Researcher: The target is a CREG-like beta-barrel domain-containing protein from Alphaproteobacteria.

Target sequence: MTNPIRPTDDDARALARTLLAQARFAALATIDPSGAPLVTRIAFGLCPAGQPISLMSGLAQHSQNLATNPACSLLVGEPGPKGDPLTHPRLSLVGRAQFLDNQSEAHKELAAHYLRSHPKSKLYIGFADFSFVRFSVHQSHLNGGFGKAFNLTSNDLALPS

Starting minibinder: GVEAMAEAFRKNPKEKAEVFLEAIDKLREKLGKMPILDQLEKTVEEGDADDVKVLLELLFELGAEKQVPRARQIGEASKEVLGNPDFLRKLFSN

Backbone model:
């Protein structure tokens, strides 16, 4: 028997929002020029409005993939060191990427915010080949572990529309 | 890899700074002027092993992208210079 999708509740919203707020890394799925999927690890954070962001090098293949095809998904929530990793909570976000102009004032303001949770990025955040990416999310799937699965809306995740 | 290099630097930053600075110069000869090399040089001169580790990790990550020609250049130069037996001997010697 497959695990049914449960009705969303406050515990699911709180868990998903915690996963988003605490994440500093995510797995990113992108589409390469041949149409094949590529999964990579990226830096992850939230802008002040709560939208998922990442600081990416333009040299990375996932950055080049997103520049050609902005469709992507993210997996947030790393398994802990103990127990069965398949029981550890994680959140899938399906959406699209939008690069910011790294010369813009918006980029500078986002950098100041980002460094609060990613202080080592100060070493390279000013490099010309690094830019922020914002992720707009149109689907999200929480696996709360132990057969608890939920489909969450942007409102459930406190994401800007 | 990078952890071992950073730990070798941490144990004797003043002595190992010269080893790293020579390597950075060789990387500049192969790759030209790059902000990451300038920043790596600065952190080596300051003796901050944690920052050196972050920048070395970034350098190898940037060089891992086989489909990007500049990234391939970075990866090949990094392997040649930081994988060089003379560099490794100087870095890991007591």
């Amino acid at each position: 028997m497959t695990n049914p999708i449960r009705p969303t509740d406050d515990d699911a919203r709180a868990l998903a929002r915690t996963l988003l707020a605490q994440a500093r890394f995510a797995a990113l799925a992108t589409i390469d020029p041949s149409g094949a999927p590529l999964v990579t690890r990226i830096a992850f954070g939230l802008c002040p409005a709560g939208q998922p962001i990442s600081l990416m090098s333009g040299l990375a293949q996932h950055s080049q993939n997103l520049a050609t095809n902005p469709a992507c998904s993210l997996l947030v929530g790393e398994p802990g060191p103990k127990g069965d990793p398949l029981t550890h909570p994680r959140l899938s976000l399906v959406g699209r990427a939008q690069f910011l102009d790294n010369q813009s004032e918006a980029h500078k303001e986002l950098a100041a915010h980002y460094l609060r949770s990613h202080p080592k990025s100060k070493l390279y955040i000013g490099f010309a080949d690094f830019s922020f990416v914002r992720f707009s999310v149109h689907q999200s799937h929480l696996n709360g572990g132990f057969g608890k699965a939920f489909n969450l809306t942007s409102n459930d995740l406190a994401l800007p529309s | 890899g990078v952890e071992a290099m950073a730990e070798a630097f941490r144990k004797n930053p003043k002595e190992k700074a010269e080893v790293f600075l020579e390597a950075i110069d060789k990387l500049r000869e192969k790759l030209g002027k790059m902000p990451i090399l300038d920043q790596l040089e600065k952190t080596v001169e300051e003796g901050d092993a944690d920052d050196v580790k972050v920048l070395l990790e970034l350098l190898f990550e940037l060089g891992a992208e086989k489909q990007v020609p500049r990234a391939r250049q970075i990866g090949e130069a990094s392997k040649e210079v930081l994988g060089n037996p003379d560099f490794l001997r100087k870095l890991f010697s007591n």

Modeller: The structures and binding effects here are all predictions rather than measurements, and they may be mistaken.

Researcher: What happens with D51->G and V68->G in the binder?

Modeller: By the model, this mutant is less likely to bind, so the start remains the working design. In helix 4, D51 forms a salt bridge with target K120 and rests against target L123. Glycine loses the bridge and only grazes that leucine. Loop residue 68 gives up its light contact with target L59 and Q64, while binder Q39 and R70 lose interactions too. Added backbone flexibility may spread the disturbance.

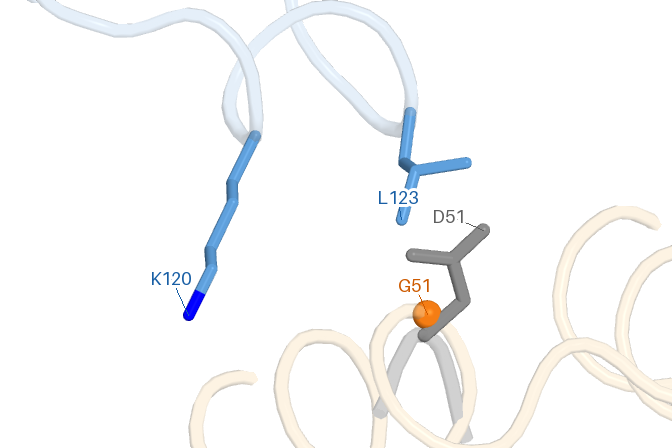
D51->G beside target K120 and L123, with the old side chain gray, the new one orange and target residues blue. Only one of the repeated predictions is pictured each time, with dashes for its possible hydrogen bonds; the text goes by what most predictions agree on, which may be fewer bonds.

Researcher: And the binder replacements D50->N and L58->I, both in helix 4?

Modeller: The model makes binding far less likely. Position 50 loses only a faint contact with target K120. L58 lies against target Y124 and F130, whereas isoleucine reaches just the tyrosine, and binder Q39 loses its hydrogen bond to the target L123 backbone. Isoleucine branches closer to the backbone and may fit these rings poorly, though either replacement could be responsible.

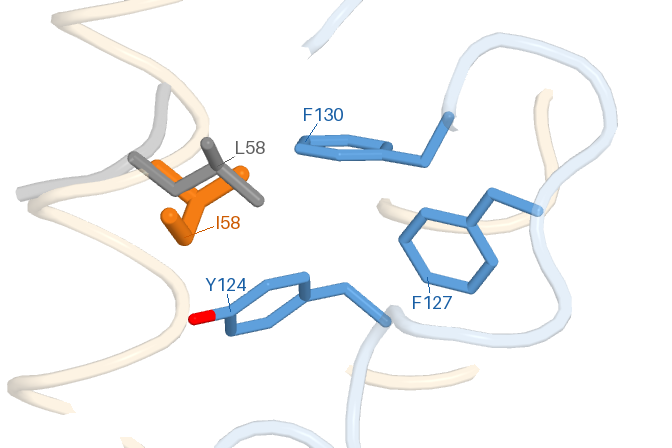
L58->I with target Y124, F127 and F130.

Researcher: What about L55->F with Q67->E?

Modeller: That mutant is much less likely to bind, according to the model. In the working design, L55 in helix 4 meets target L123, and loop residue Q67 meets target Q61. The mutant cannot be placed reliably, so its contacts are unknown. A rigid ring might crowd the target leucine, or the added charge might suit the loop poorly.

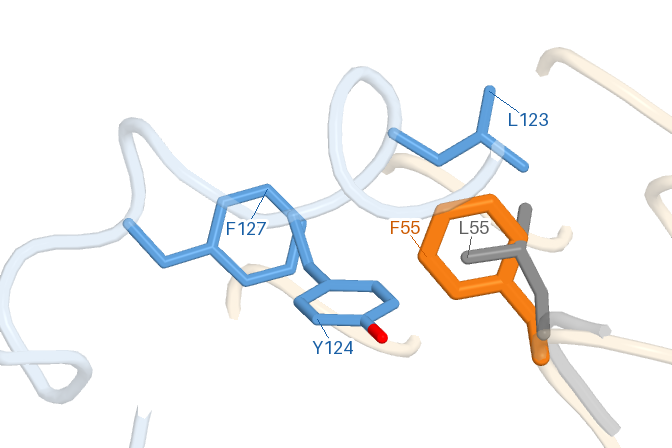
L55->F near target L123, Y124 and F127.

Researcher: Suppose the binder takes L58->F and Q67->L.

Modeller: Binding becomes far less likely in the model. L58 normally sits against target Y124 and F130, and Q67 offers target Q61 a polar neighbour. No dependable arrangement emerges for the mutant. Aromatic rings can pack well together, but there may be too little room here for another.

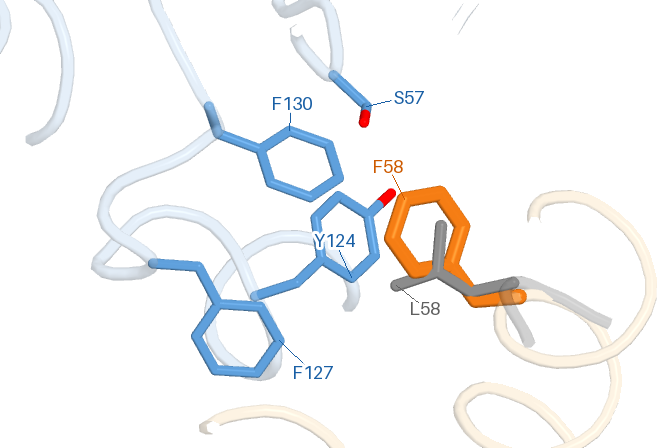
L58->F among target S57, Y124, F127 and F130.

Researcher: How do Q39->W and E65->V fare?

Modeller: They leave the design much less likely to bind, by the model. From helix 3, Q39 touches target L123 and F127 and hydrogen-bonds to that leucine's backbone, while loop residue E65 leans on target Q61. The mutant's position is uncertain, but a bulky tryptophan would plausibly struggle to reproduce glutamine's bonding geometry.

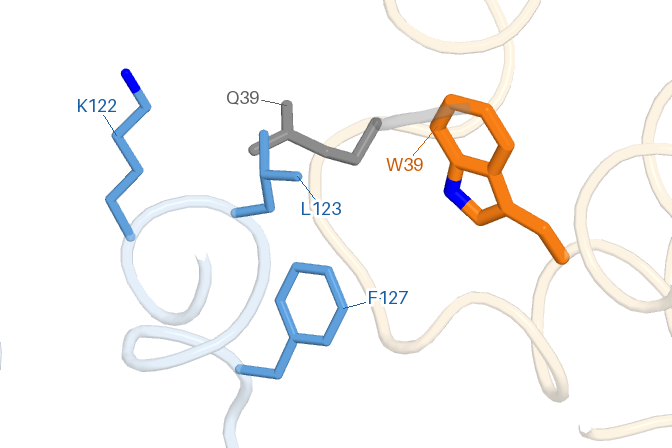
Q39->W overlaid on the earlier design's pose, with target K122, L123 and F127.

Researcher: What do T43->F and E65->F do?

Modeller: The model finds this mutant far less likely to bind. T43, in helix 3, only brushes target L123, and E65 lies beside target Q61. With large rings at both positions, the prediction settles on no trustworthy complex, so contacts cannot tell us which is at fault.

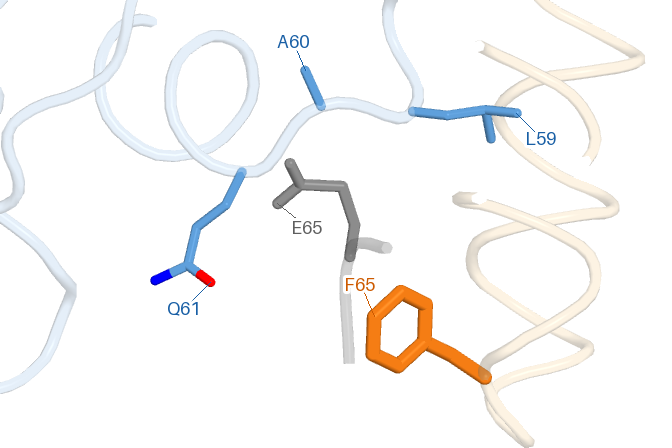
E65->F laid onto the earlier design's pose, near target L59, A60 and Q61.

Researcher: And D51->W together with Q67->S?

Modeller: Much less likely to bind, the model says. Tryptophan cannot make the salt bridge that D51 forms with target K120, and serine has less reach than the glutamine that meets target Q61. Those are inferences from chemistry, since the mutant's placement is unresolved.

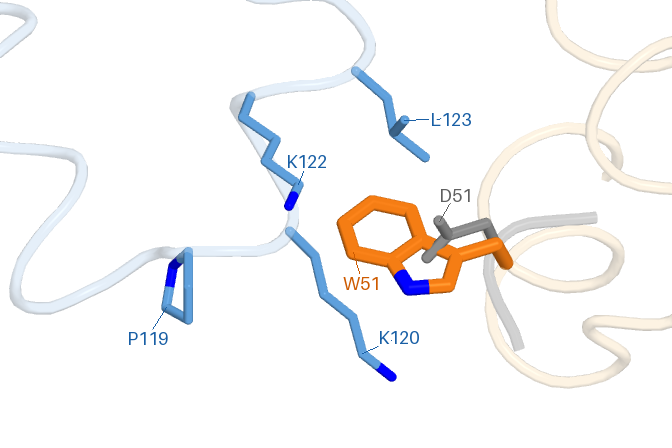
D51->W with target P119, K120, K122 and L123.

Researcher: What comes of V54->A and Q67->R?

Modeller: This pair is less likely to bind, by the model. V54 in helix 4 nestles against target K120 and L123, while alanine just skims the leucine. Position 67 trades its contact with target Q61 for a salt bridge to target D32, and binder V68 settles against target Q64. The gains apparently do not make up for the lost packing.

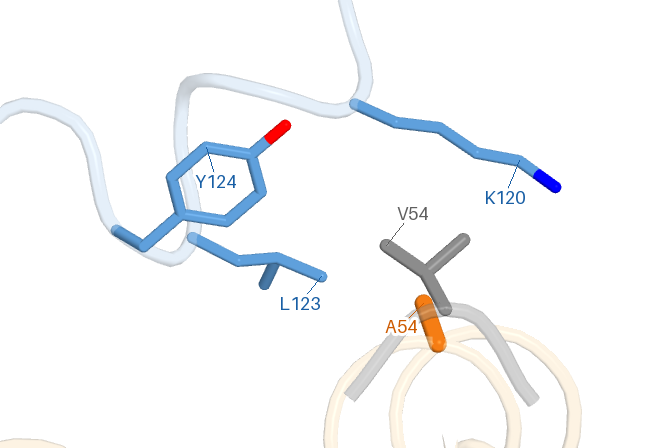
V54->A facing target K120, L123 and Y124.

Researcher: How about P35->V and Q39->V, both in helix 3?

Modeller: In the model, they make binding far less likely. Both original residues touch target F127, and valine's side chain cannot supply the hydrogen bond from Q39 to the target L123 backbone. That loss may contribute, but there is no reliable mutant complex to inspect.

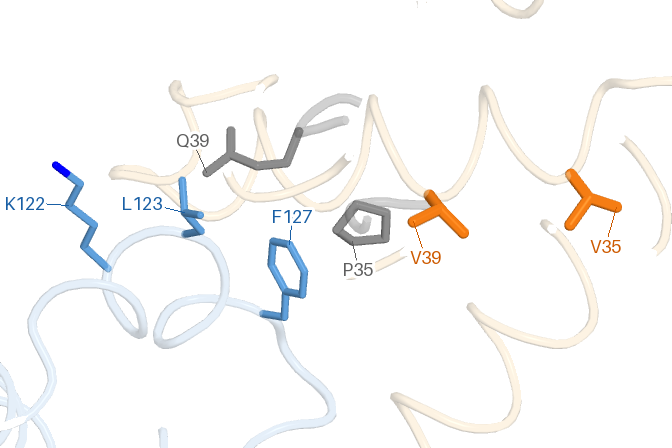
Q39->V and P35->V superimposed on the earlier design's pose, with target K122, L123 and F127.

Researcher: What if L58->I is paired with Q67->H?

Modeller: The mutant is much less likely to bind, by the model, and the working design is still the start. It is unclear what becomes of the contacts from L58 to target Y124 and F130, or from Q67 to target Q61, because the binder finds no convincing position. Both mutants carrying I58 fare badly, which casts suspicion on it without isolating it.

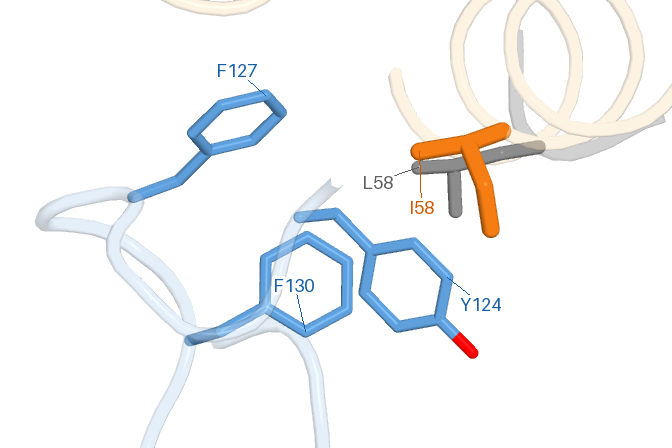
L58->I alongside target Y124, F127 and F130.

Researcher: What happens with P35->D and T43->I?

Modeller: The model finds this mutant more likely to bind, and it becomes the working design. Both positions are in helix 3. D35 keeps proline's contact with target F127 and adds a hydrogen bond to the target A128 backbone, despite the like charge of target D129 nearby. I43 sits firmly against target L123, which threonine only brushed, and binder V68 gains contact with target Q64. The new bond and the fuller hydrophobic cover may both help, but their shares cannot be separated.

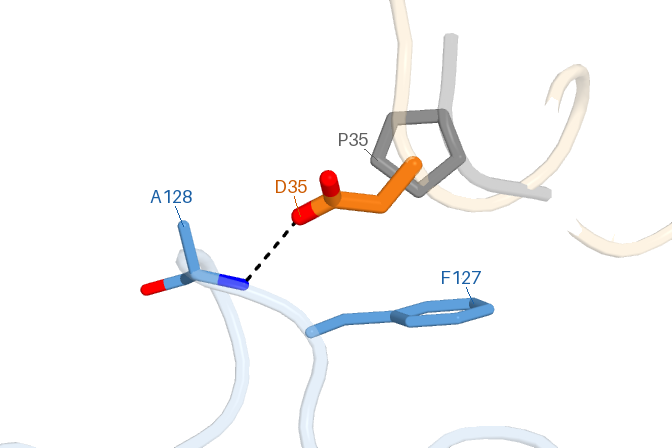
P35->D beside target F127 and A128.

Researcher: From there, what about L21->K and D35->P?

Modeller: By the model, binding is far less likely. Proline still touches target F127 but loses the bond to the target A128 backbone. Position 21, in helix 2, has no lasting target contact as either residue, though lysine could disturb the binder's own fold. The outcome fits a useful role for D35 without proving one.

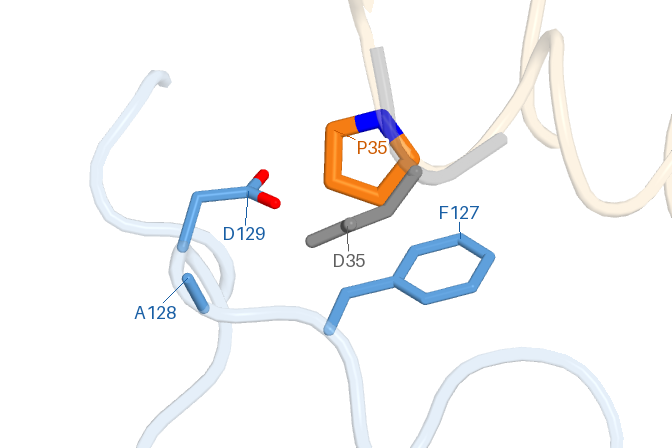
D35->P with target F127, A128 and D129.

Researcher: And E65->R with I74->F?

Modeller: That combination is much less likely to bind in the model. E65 now rests against target A60, and arginine does the same. I74, in helix 5, has a glancing contact with target L59 that phenylalanine loses. These small contact changes do not explain so large a drop.

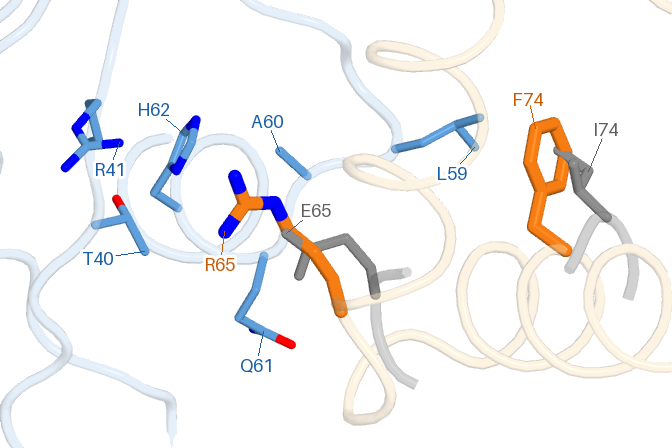
E65->R and I74->F with target T40, R41, L59, A60, Q61 and H62.

Researcher: What if I74->F comes with V54->G?

Modeller: The model again makes binding far less likely. Glycine gives up valine's contacts with target K120 and L123, binder I43 comes away from that leucine, and F74 makes no lasting contact with the target. Both mutants that shrink position 54 lose ground, suggesting that its bulk matters, although F74 is also a suspect here.

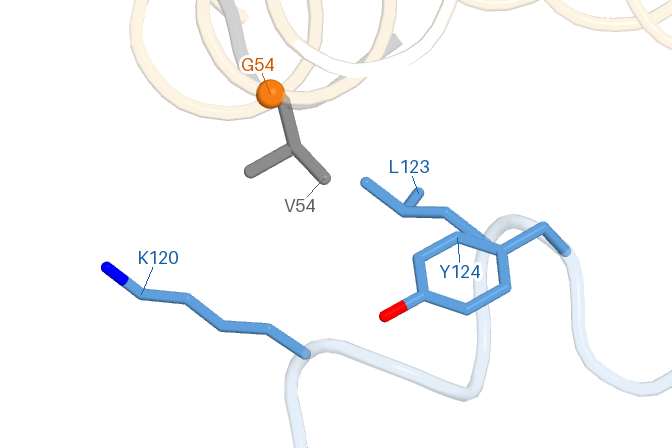
V54->G opposite target K120, L123 and Y124.

Researcher: How do D35->V and L55->V turn out?

Modeller: Far less likely to bind, according to the model. Valine lacks the polar group that D35 offers the target A128 backbone, and it is shorter than the L55 that reaches target L123. It also favors helices less than leucine does. Any of these could matter, as the bound arrangement is uncertain.

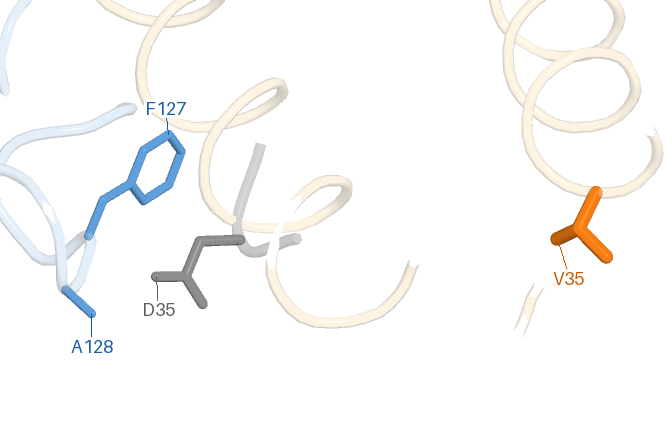
D35->V mapped onto the earlier design's pose, beside target F127 and A128.

Researcher: What about L55->Y and Q67->V?

Modeller: The model rates this mutant much less likely to bind. In the working design, L55 presses against target L123, while Q67 now only skims target Q61. The new side chains cannot be located with confidence. Phenylalanine, valine and tyrosine at 55 all appear in poor mutants, so leucine's shape may matter, though each comes with another replacement.

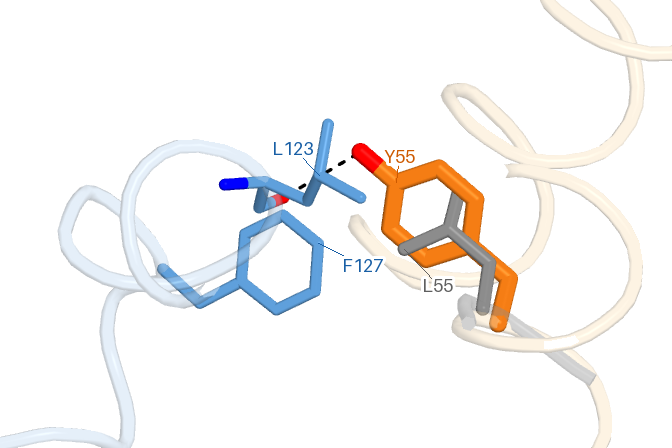
L55->Y next to target L123 and F127.

Researcher: What do E65->H and Q67->N do in the loop?

Modeller: Together they make the design more likely to bind, by the model, and both join D35 and I43 in the working design. H65 keeps glutamate's contact with target A60 and adds a hydrogen bond to the target Q61 backbone. N67 touches that glutamine as lightly as Q67 does. Histidine can donate or accept hydrogen bonds, and its new bond is a plausible reason, but asparagine may contribute.

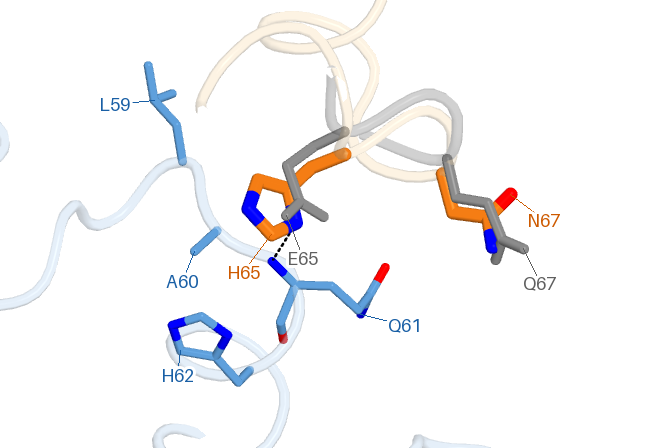
E65->H and Q67->N with target L59, A60, Q61 and H62.

Researcher: And D51->I with H65->T?

Modeller: Binding is much less likely, by the model, so neither is kept. D51 now lies against target L123 without its earlier salt bridge, and H65 engages target A60 and the Q61 backbone. Threonine may be too short to keep that hydrogen bond, and isoleucine may fit poorly, but the mutant's placement is too doubtful to say.

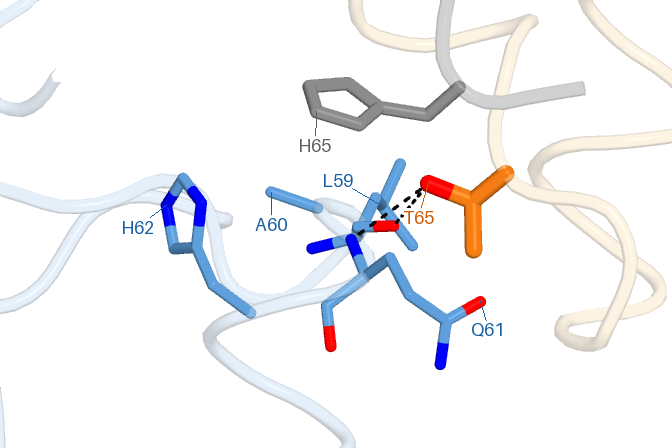
H65->T near target L59, A60, Q61 and H62.

Researcher: Which design comes out best overall?

Modeller: The one carrying P35->D, T43->I, E65->H and Q67->N. By the model, it is far more likely to bind than the start, and its interface is predicted with confidence.

Final sequence: GVEAMAEAFRKNPKEKAEVFLEAIDKLREKLGKMDILDQLEKIVEEGDADDVKVLLELLFELGAHKNVPRARQIGEASKEVLGNPDFLRKLFSN

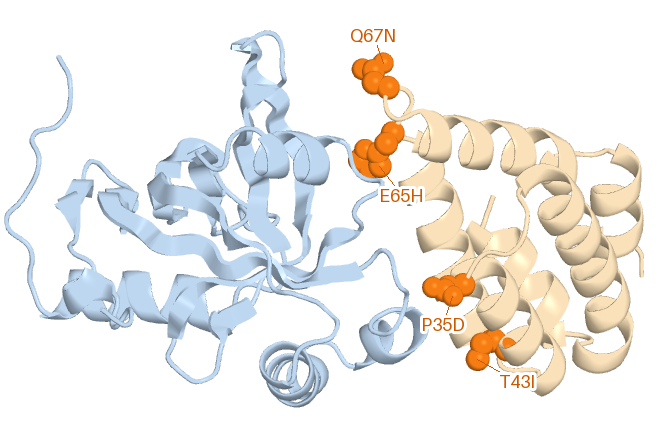
The whole final complex, with the target pale blue, the binder pale orange and side chains that differ from the start as orange spheres.

Researcher: So what does this target want from a binder?

Modeller: The predictions favor medium-sized aliphatic side chains over its hydrophobic surface. Binder I43, V54 and L55 gather around target L123, binder I36 meets target F127, and binder L58 fits against target Y124 and F130. Binder L62, V68 and R70 cover target L59.

Around that packing, they favor polar side chains that reach the target's backbone: binder D35 to target A128, binder Q39 to target L123, and binder H65 to target Q61. They also favor keeping aspartate at binder position 51, with asparagine at least tolerated at 67.

They argue against shrinking binder V54, reshaping L55 or L58, removing those hydrogen-bonding groups, or putting large hydrophobic rings at binder positions 39, 43, 51, 65 or 74. Because every replacement comes paired with another, each preference at a single position remains an inference.